Shaping a minibinder against a bacterial transcriptional regulator

Our target is a bacterial transcriptional regulator, or possibly one domain of it: MKLKYVRESEVLKALAHPVRLQMVEIITSLREDECSVSTIQKKLGMPQSTVSQHLQILRNKGIIEGNKRKAAICYRVKDRYAKEILRMLTGS

Our starting design is a minibinder of 82 residues: MLSREELKERVDQAAARLLRMIVESGENGSSSAARRGLIRFLEPLGALAEATGQDDPVDLDNFTREQLEELLRIADEAIAAS

The site is mostly helical. The binder's first helix lies along the target's Tyr5, Glu8 and Leu12 and reaches its Tyr81, Ile85 and Met88. The second helix meets the target's Ala16, Met88 and Leu89, and the loop that follows runs past the target's Lys13, Arg20 and Ile57.

All the structures and binding outcomes here are computational estimates, and none has been measured. Every mutation is in the binder, and each mutant is built from and compared with the best design so far, which we call the incumbent.

We begin in the first helix with Ala15 to Gly, and the mutant is predicted to bind better. Both residues only graze the target's Leu12, so the contacts offer no clear reason. Removing the methyl group may let the helix settle closer. The mutant becomes the incumbent.

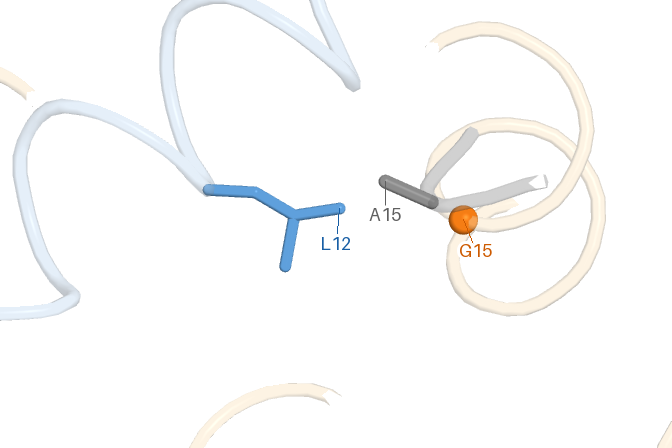
Ala15 to Gly beside the target's Leu12, with the old side chain gray, the new one orange and target residues blue. In every panel, a dashed line is a polar contact in that particular model; the description keeps to bonds found in a majority of the models.

Next door, Ala16 to Arg is a far poorer predicted binder. The alanine rests against the target's Tyr5, Glu8 and Ser9, whereas with arginine no reliable complex emerges. A long, charged side chain probably cannot fit where the two chains come so close.

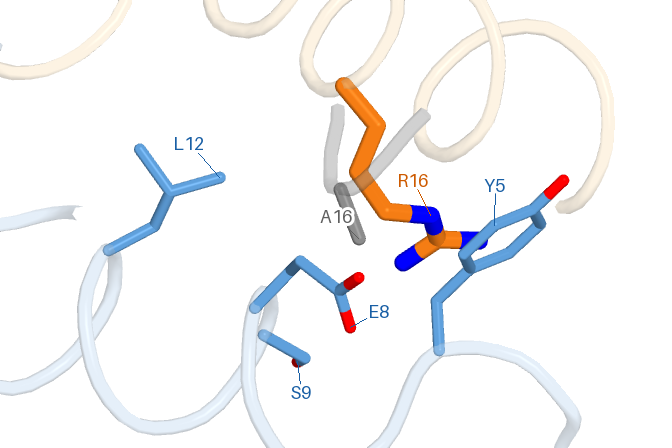
Ala16 to Arg, with the target's Tyr5, Glu8, Ser9 and Leu12.

In the second helix, Arg35 to Gln together with Leu42 to Thr underperforms badly in silico. The arginine had lain against the target's Met88 and the leucine against its Leu12 and Ala16, and now the binder has no dependable placement. Shortening both side chains may strip away nonpolar packing, though we cannot apportion the blame.

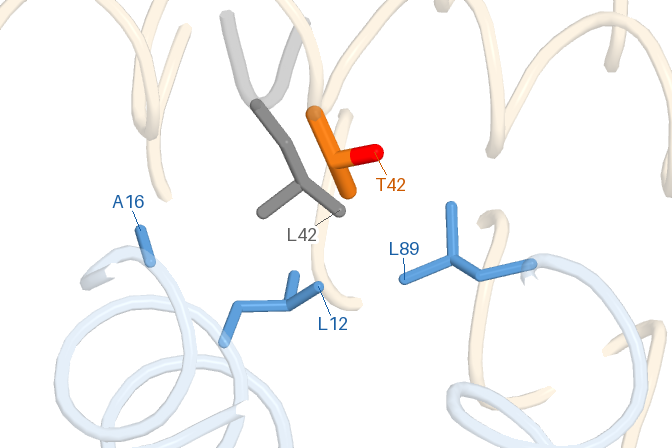
Leu42 to Thr, with the target's Leu12, Ala16 and Leu89.

Now take Ala16 to Gly with Arg17 to Lys. This mutant is predicted to bind better. The glycine just brushes the target's Tyr5, Glu8, Ser9 and Leu12, while lysine keeps the arginine's contact with that tyrosine. The binder's Asp12 also gains packing on the target's Ser9, and its Leu38 on the target's Leu12. A closer fit would agree with what arginine did at position 16, but neither mutation is isolated. We carry both forward.

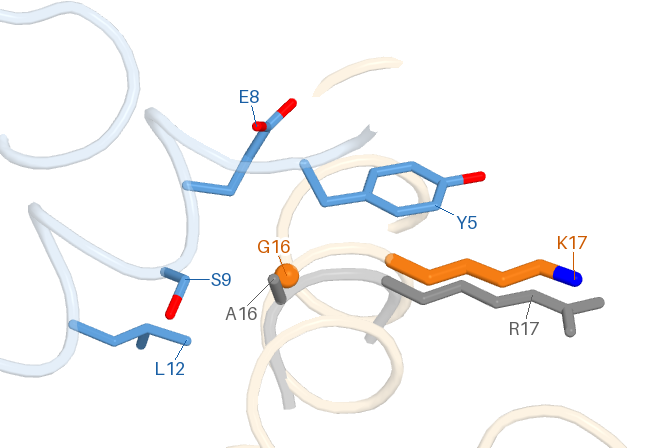
Ala16 to Gly and Arg17 to Lys, with the target's Tyr5, Glu8, Ser9 and Leu12.

With Leu19 to Lys, the design is predicted to bind far worse. The leucine sits among the target's Glu8, Leu12, Tyr81 and Ile85, and the mutant finds no convincing way to dock. Burying a charge in this largely nonpolar pocket is likely to be costly.

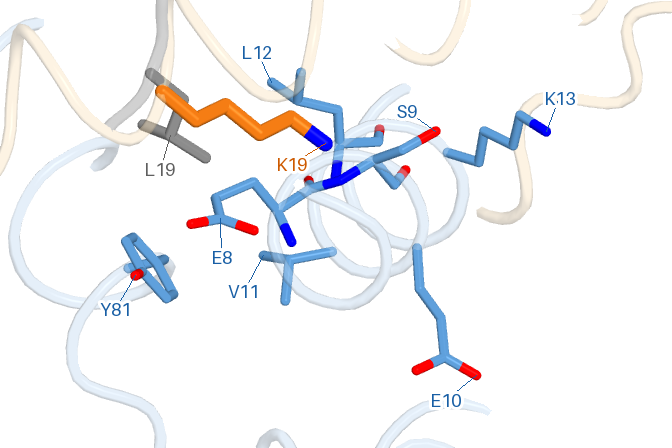
Leu19 to Lys, laid onto the earlier design's pose, with target residues including Glu8, Val11, Leu12 and Tyr81.

Lys17 to Arg, paired with Val58 to Pro in the loop, gives a poorer predicted binder. Position 17 still touches the target's Tyr5. Proline stays against the target's Lys13 but loses the valine's backbone hydrogen bond to it, and the bond from the binder's Asp55 to the target's His17 goes too. Proline has no amide hydrogen to donate, which may matter, although the return to arginine could also contribute.

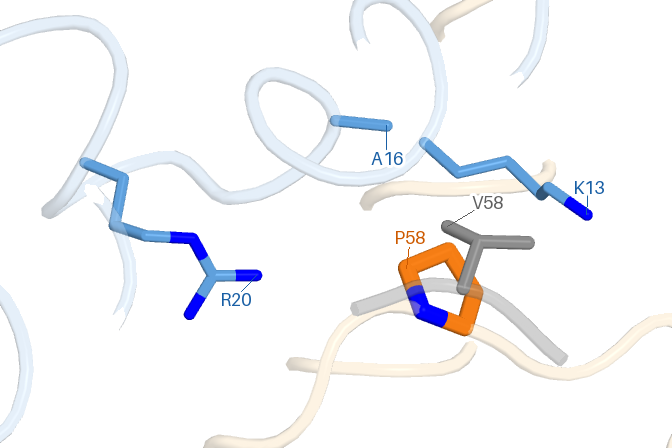
Val58 to Pro, with the target's Lys13, Ala16 and Arg20.

Gln13 to Tyr with Pro57 to Trp underperforms by a wide margin in silico. Tyrosine trades the glutamine's hydrogen bond to the backbone of the target's Lys4 for packing on Lys4 and Tyr5. Tryptophan gives up the proline's seat on the target's Ile57 and hardly reaches its Arg20. The loop again loses its hydrogen bonds to the target's Lys13 and His17, suggesting that the bulky ring displaces it, but either mutation could be responsible.

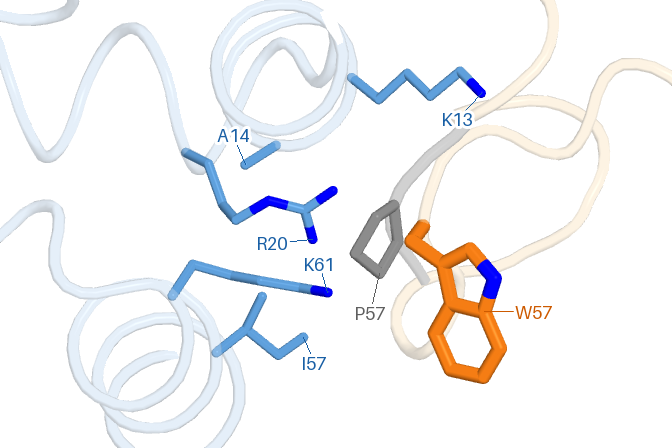
Pro57 to Trp, with the target's Lys13, Ala14, Arg20, Ile57 and Lys61.

Glu43 to Phe leaves predicted binding about the same. Neither side chain keeps a lasting contact with the target, and although the binder's Leu42 picks up the target's Ala16, the incumbent stays.

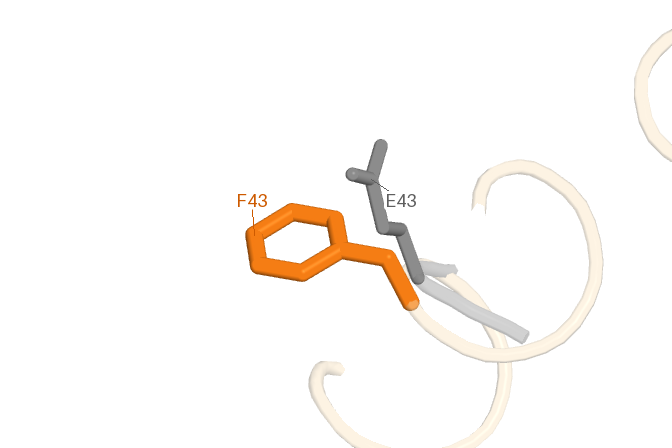
Glu43 to Phe, with no target residue near enough to draw.

One turn along, Gly46 to Ala outperforms the incumbent in silico. Glycine only skims the target's Ala16 and Pro18, while alanine packs against that Ala16. The methyl group plausibly fills a small gap, and alanine also favors a helix more than glycine does. We keep it.

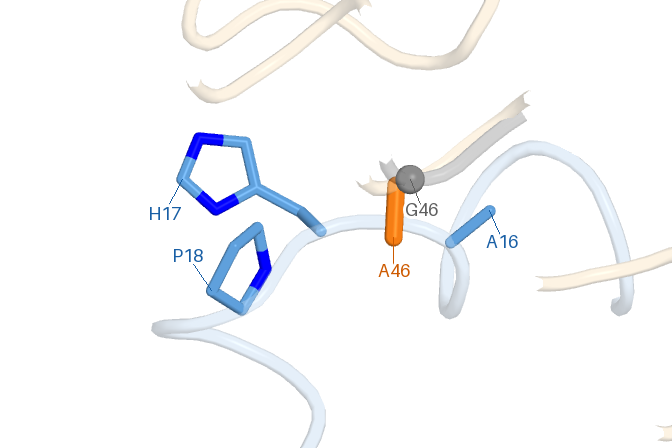
Gly46 to Ala, with the target's Ala16, His17 and Pro18.

The combination of Ile22 to Lys and Val58 to Trp is predicted to bind much worse. Isoleucine touches the target's Glu84 and Met88, and lysine retains only the methionine. Tryptophan still leans on the target's Lys13, but the loop's hydrogen bonds to that lysine and to the target's His17 disappear. Since tryptophan does have an amide hydrogen, loop shape may be what both replacements of Val58 disturb. Each came with a second mutation, so this remains an inference.

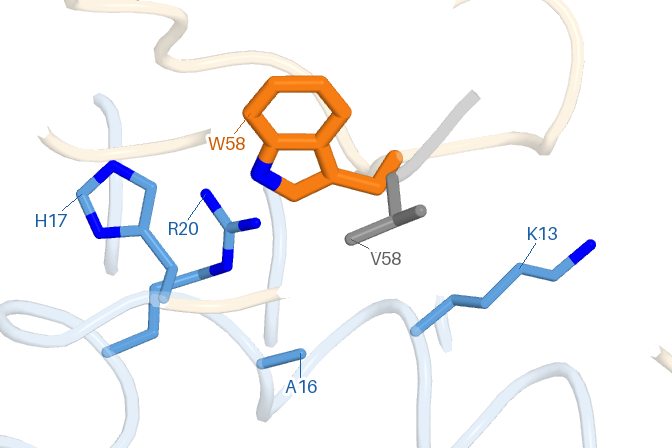
Val58 to Trp, with the target's Lys13, Ala16, His17 and Arg20.

Asp56 to Gly, by itself, makes a poorer predicted binder. The backbone hydrogen bond to the target's Arg20 survives, so the local contacts do not explain the result. Farther away, the binder's Glu27 loses a salt bridge to the target's Arg87, and its Leu42 moves from the target's Leu12 to Ala16. A more flexible loop may let the whole binder shift.

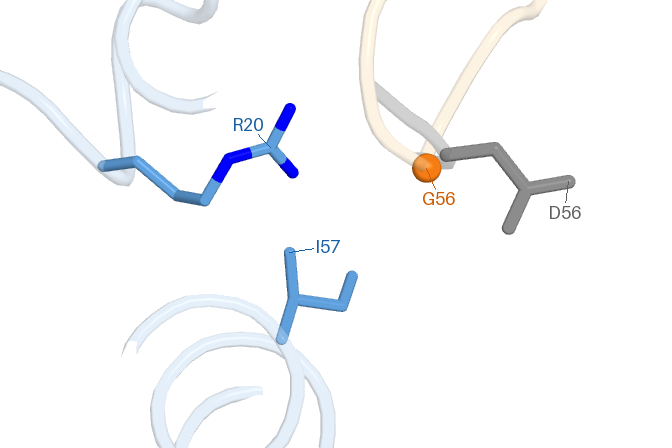
Asp56 to Gly, with the target's Arg20 and Ile57.

Back in the first helix, Leu19 to Met is predicted to bind far worse. Methionine keeps the leucine's partners on the target, Glu8, Leu12, Tyr81 and Ile85, and even adds Val11, so lost contacts are not the cause. Being nonpolar is apparently not enough. The pocket may prefer a compact, branched side chain to the longer, flexible ones of methionine and lysine.

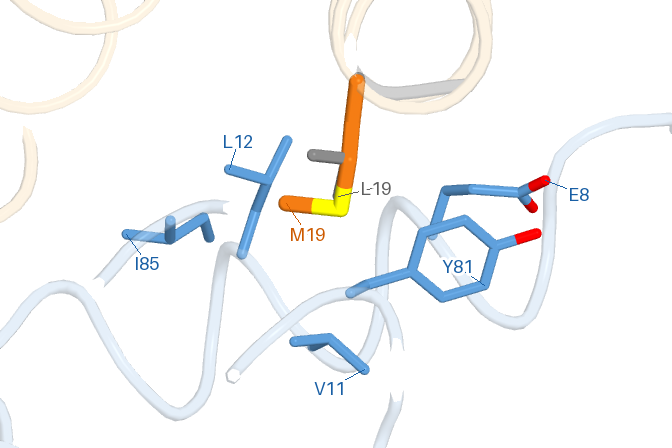
Leu19 to Met, with the target's Glu8, Val11, Leu12, Tyr81 and Ile85.

Now Pro44 to Val is combined with Asp56 to Gly, and the pair is a better predicted binder. Position 44 has no persistent target contact either way, and Gly56 keeps the backbone bond to the target's Arg20. The binder's Leu42 gains the target's Leu15 and Ala16, and its Pro57 gains the target's Lys61, while its Leu38 and Leu42 both leave the target's Leu12.

Because Asp56 to Gly alone underperformed against this same incumbent, the valine makes the difference in this pairing. Replacing a proline within the second helix may relax a kink and reseat its neighbors. We have not seen the valine alone, and both mutations go forward.

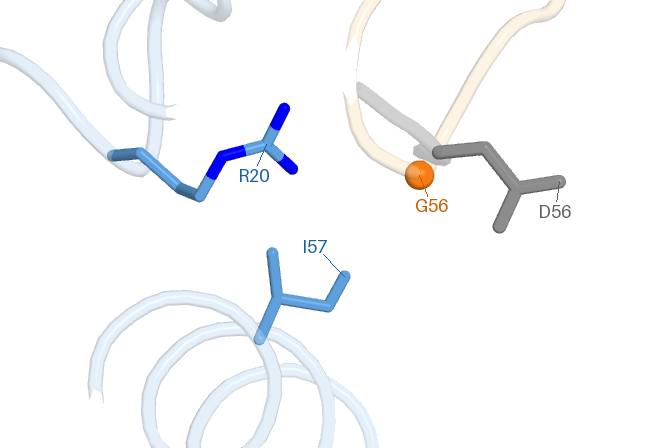
Asp56 to Gly in the double mutant, with the target's Arg20 and Ile57.

Ser32 to Lys with Asp76 to Glu performs about equally in silico. These positions, in the second and third helices, hold no regular contact with the target before or after, and we adopt neither mutation.

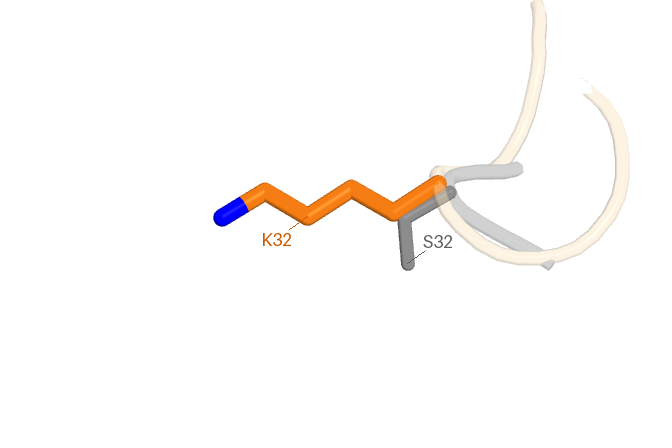
Ser32 to Lys, with no target residue within drawing range.

For Glu9 to Lys with Leu42 to Lys, the prediction is worse binding. Position 9 loses its contact with the target's Leu3. At position 42, lysine keeps the target's Leu21 and reaches its Leu89, but lets go of its Leu15 and Ala16. As with threonine earlier, a polar residue seems ill suited to this oily patch, though neither was tested alone.

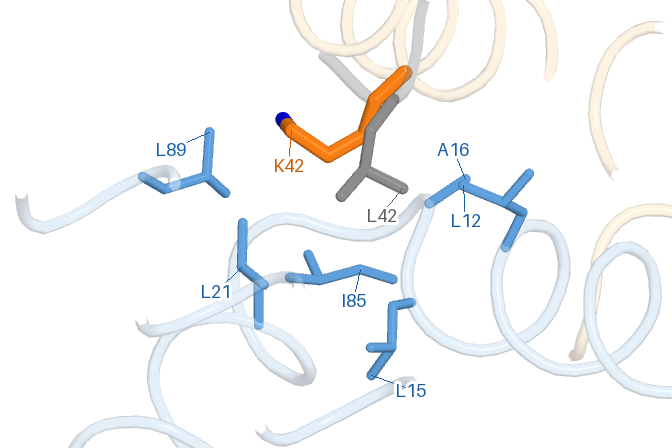
Leu42 to Lys, with the target's Leu12, Leu15, Ala16, Leu21, Ile85 and Leu89.

Ala78 to Gly makes no appreciable difference to predicted binding. Neither residue engages the target from this spot in the third helix, and the alanine stays.

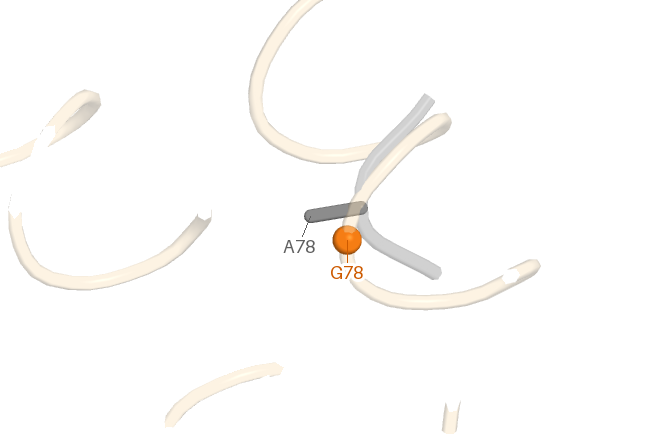
Ala78 to Gly, with no target residue close enough to show.

Lys17 to Val with Leu19 to Thr underperforms in silico. Valine still touches the target's Tyr5. Threonine keeps the target's Glu8, Tyr81 and Ile85 but falls short of its Leu12, and the binder's Arg20 loses its packing on the target's Glu8. Threonine may underfill the pocket, although the valine could share the cost.

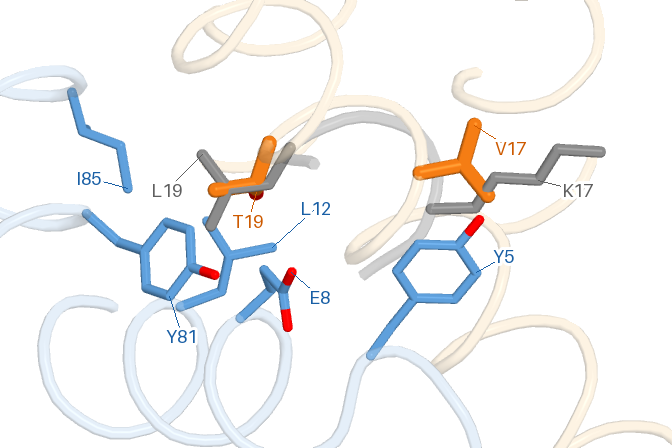
Leu19 to Thr and Lys17 to Val, with the target's Tyr5, Glu8, Leu12, Tyr81 and Ile85.

The best design overall therefore carries Ala15 to Gly, Ala16 to Gly, Arg17 to Lys, Pro44 to Val, Gly46 to Ala and Asp56 to Gly. It is predicted to bind far better than the starting design, with a confidently modelled interface.

Its sequence is: MLSREELKERVDQAGGKLLRMIVESGENGSSSAARRGLIRFLEVLAALAEATGQDGPVDLDNFTREQLEELLRIADEAIAAS

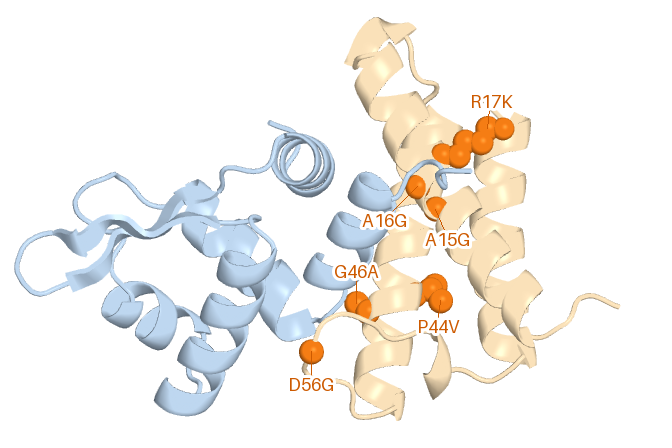
The final complex, with the target pale blue, the binder pale orange and side chains that differ from the start as orange spheres.

So what does this target want from a binder? In the first helix, the predictions favor leucine at position 19, set among the target's Leu12, Tyr81 and Ile85, and very small residues at 15 and 16. In the second, they favor a nonpolar Leu42 against the target's Leu15, Ala16 and Leu21, alanine at 46, and valine over proline at 44, at least alongside Gly56. They also lean toward keeping the binder's Gln13 bonded to the target's Lys4, its Ile22 and Arg35 on the target's Met88, and its Pro57 and Val58 in a loop whose backbone bonds to the target's Lys13 and Arg20, though those residues changed only in double mutants.

They discourage a long side chain at binder position 16, lysine or even methionine at 19 and, less certainly, polar residues at 42, tryptophan at 57 or 58, and proline at 58.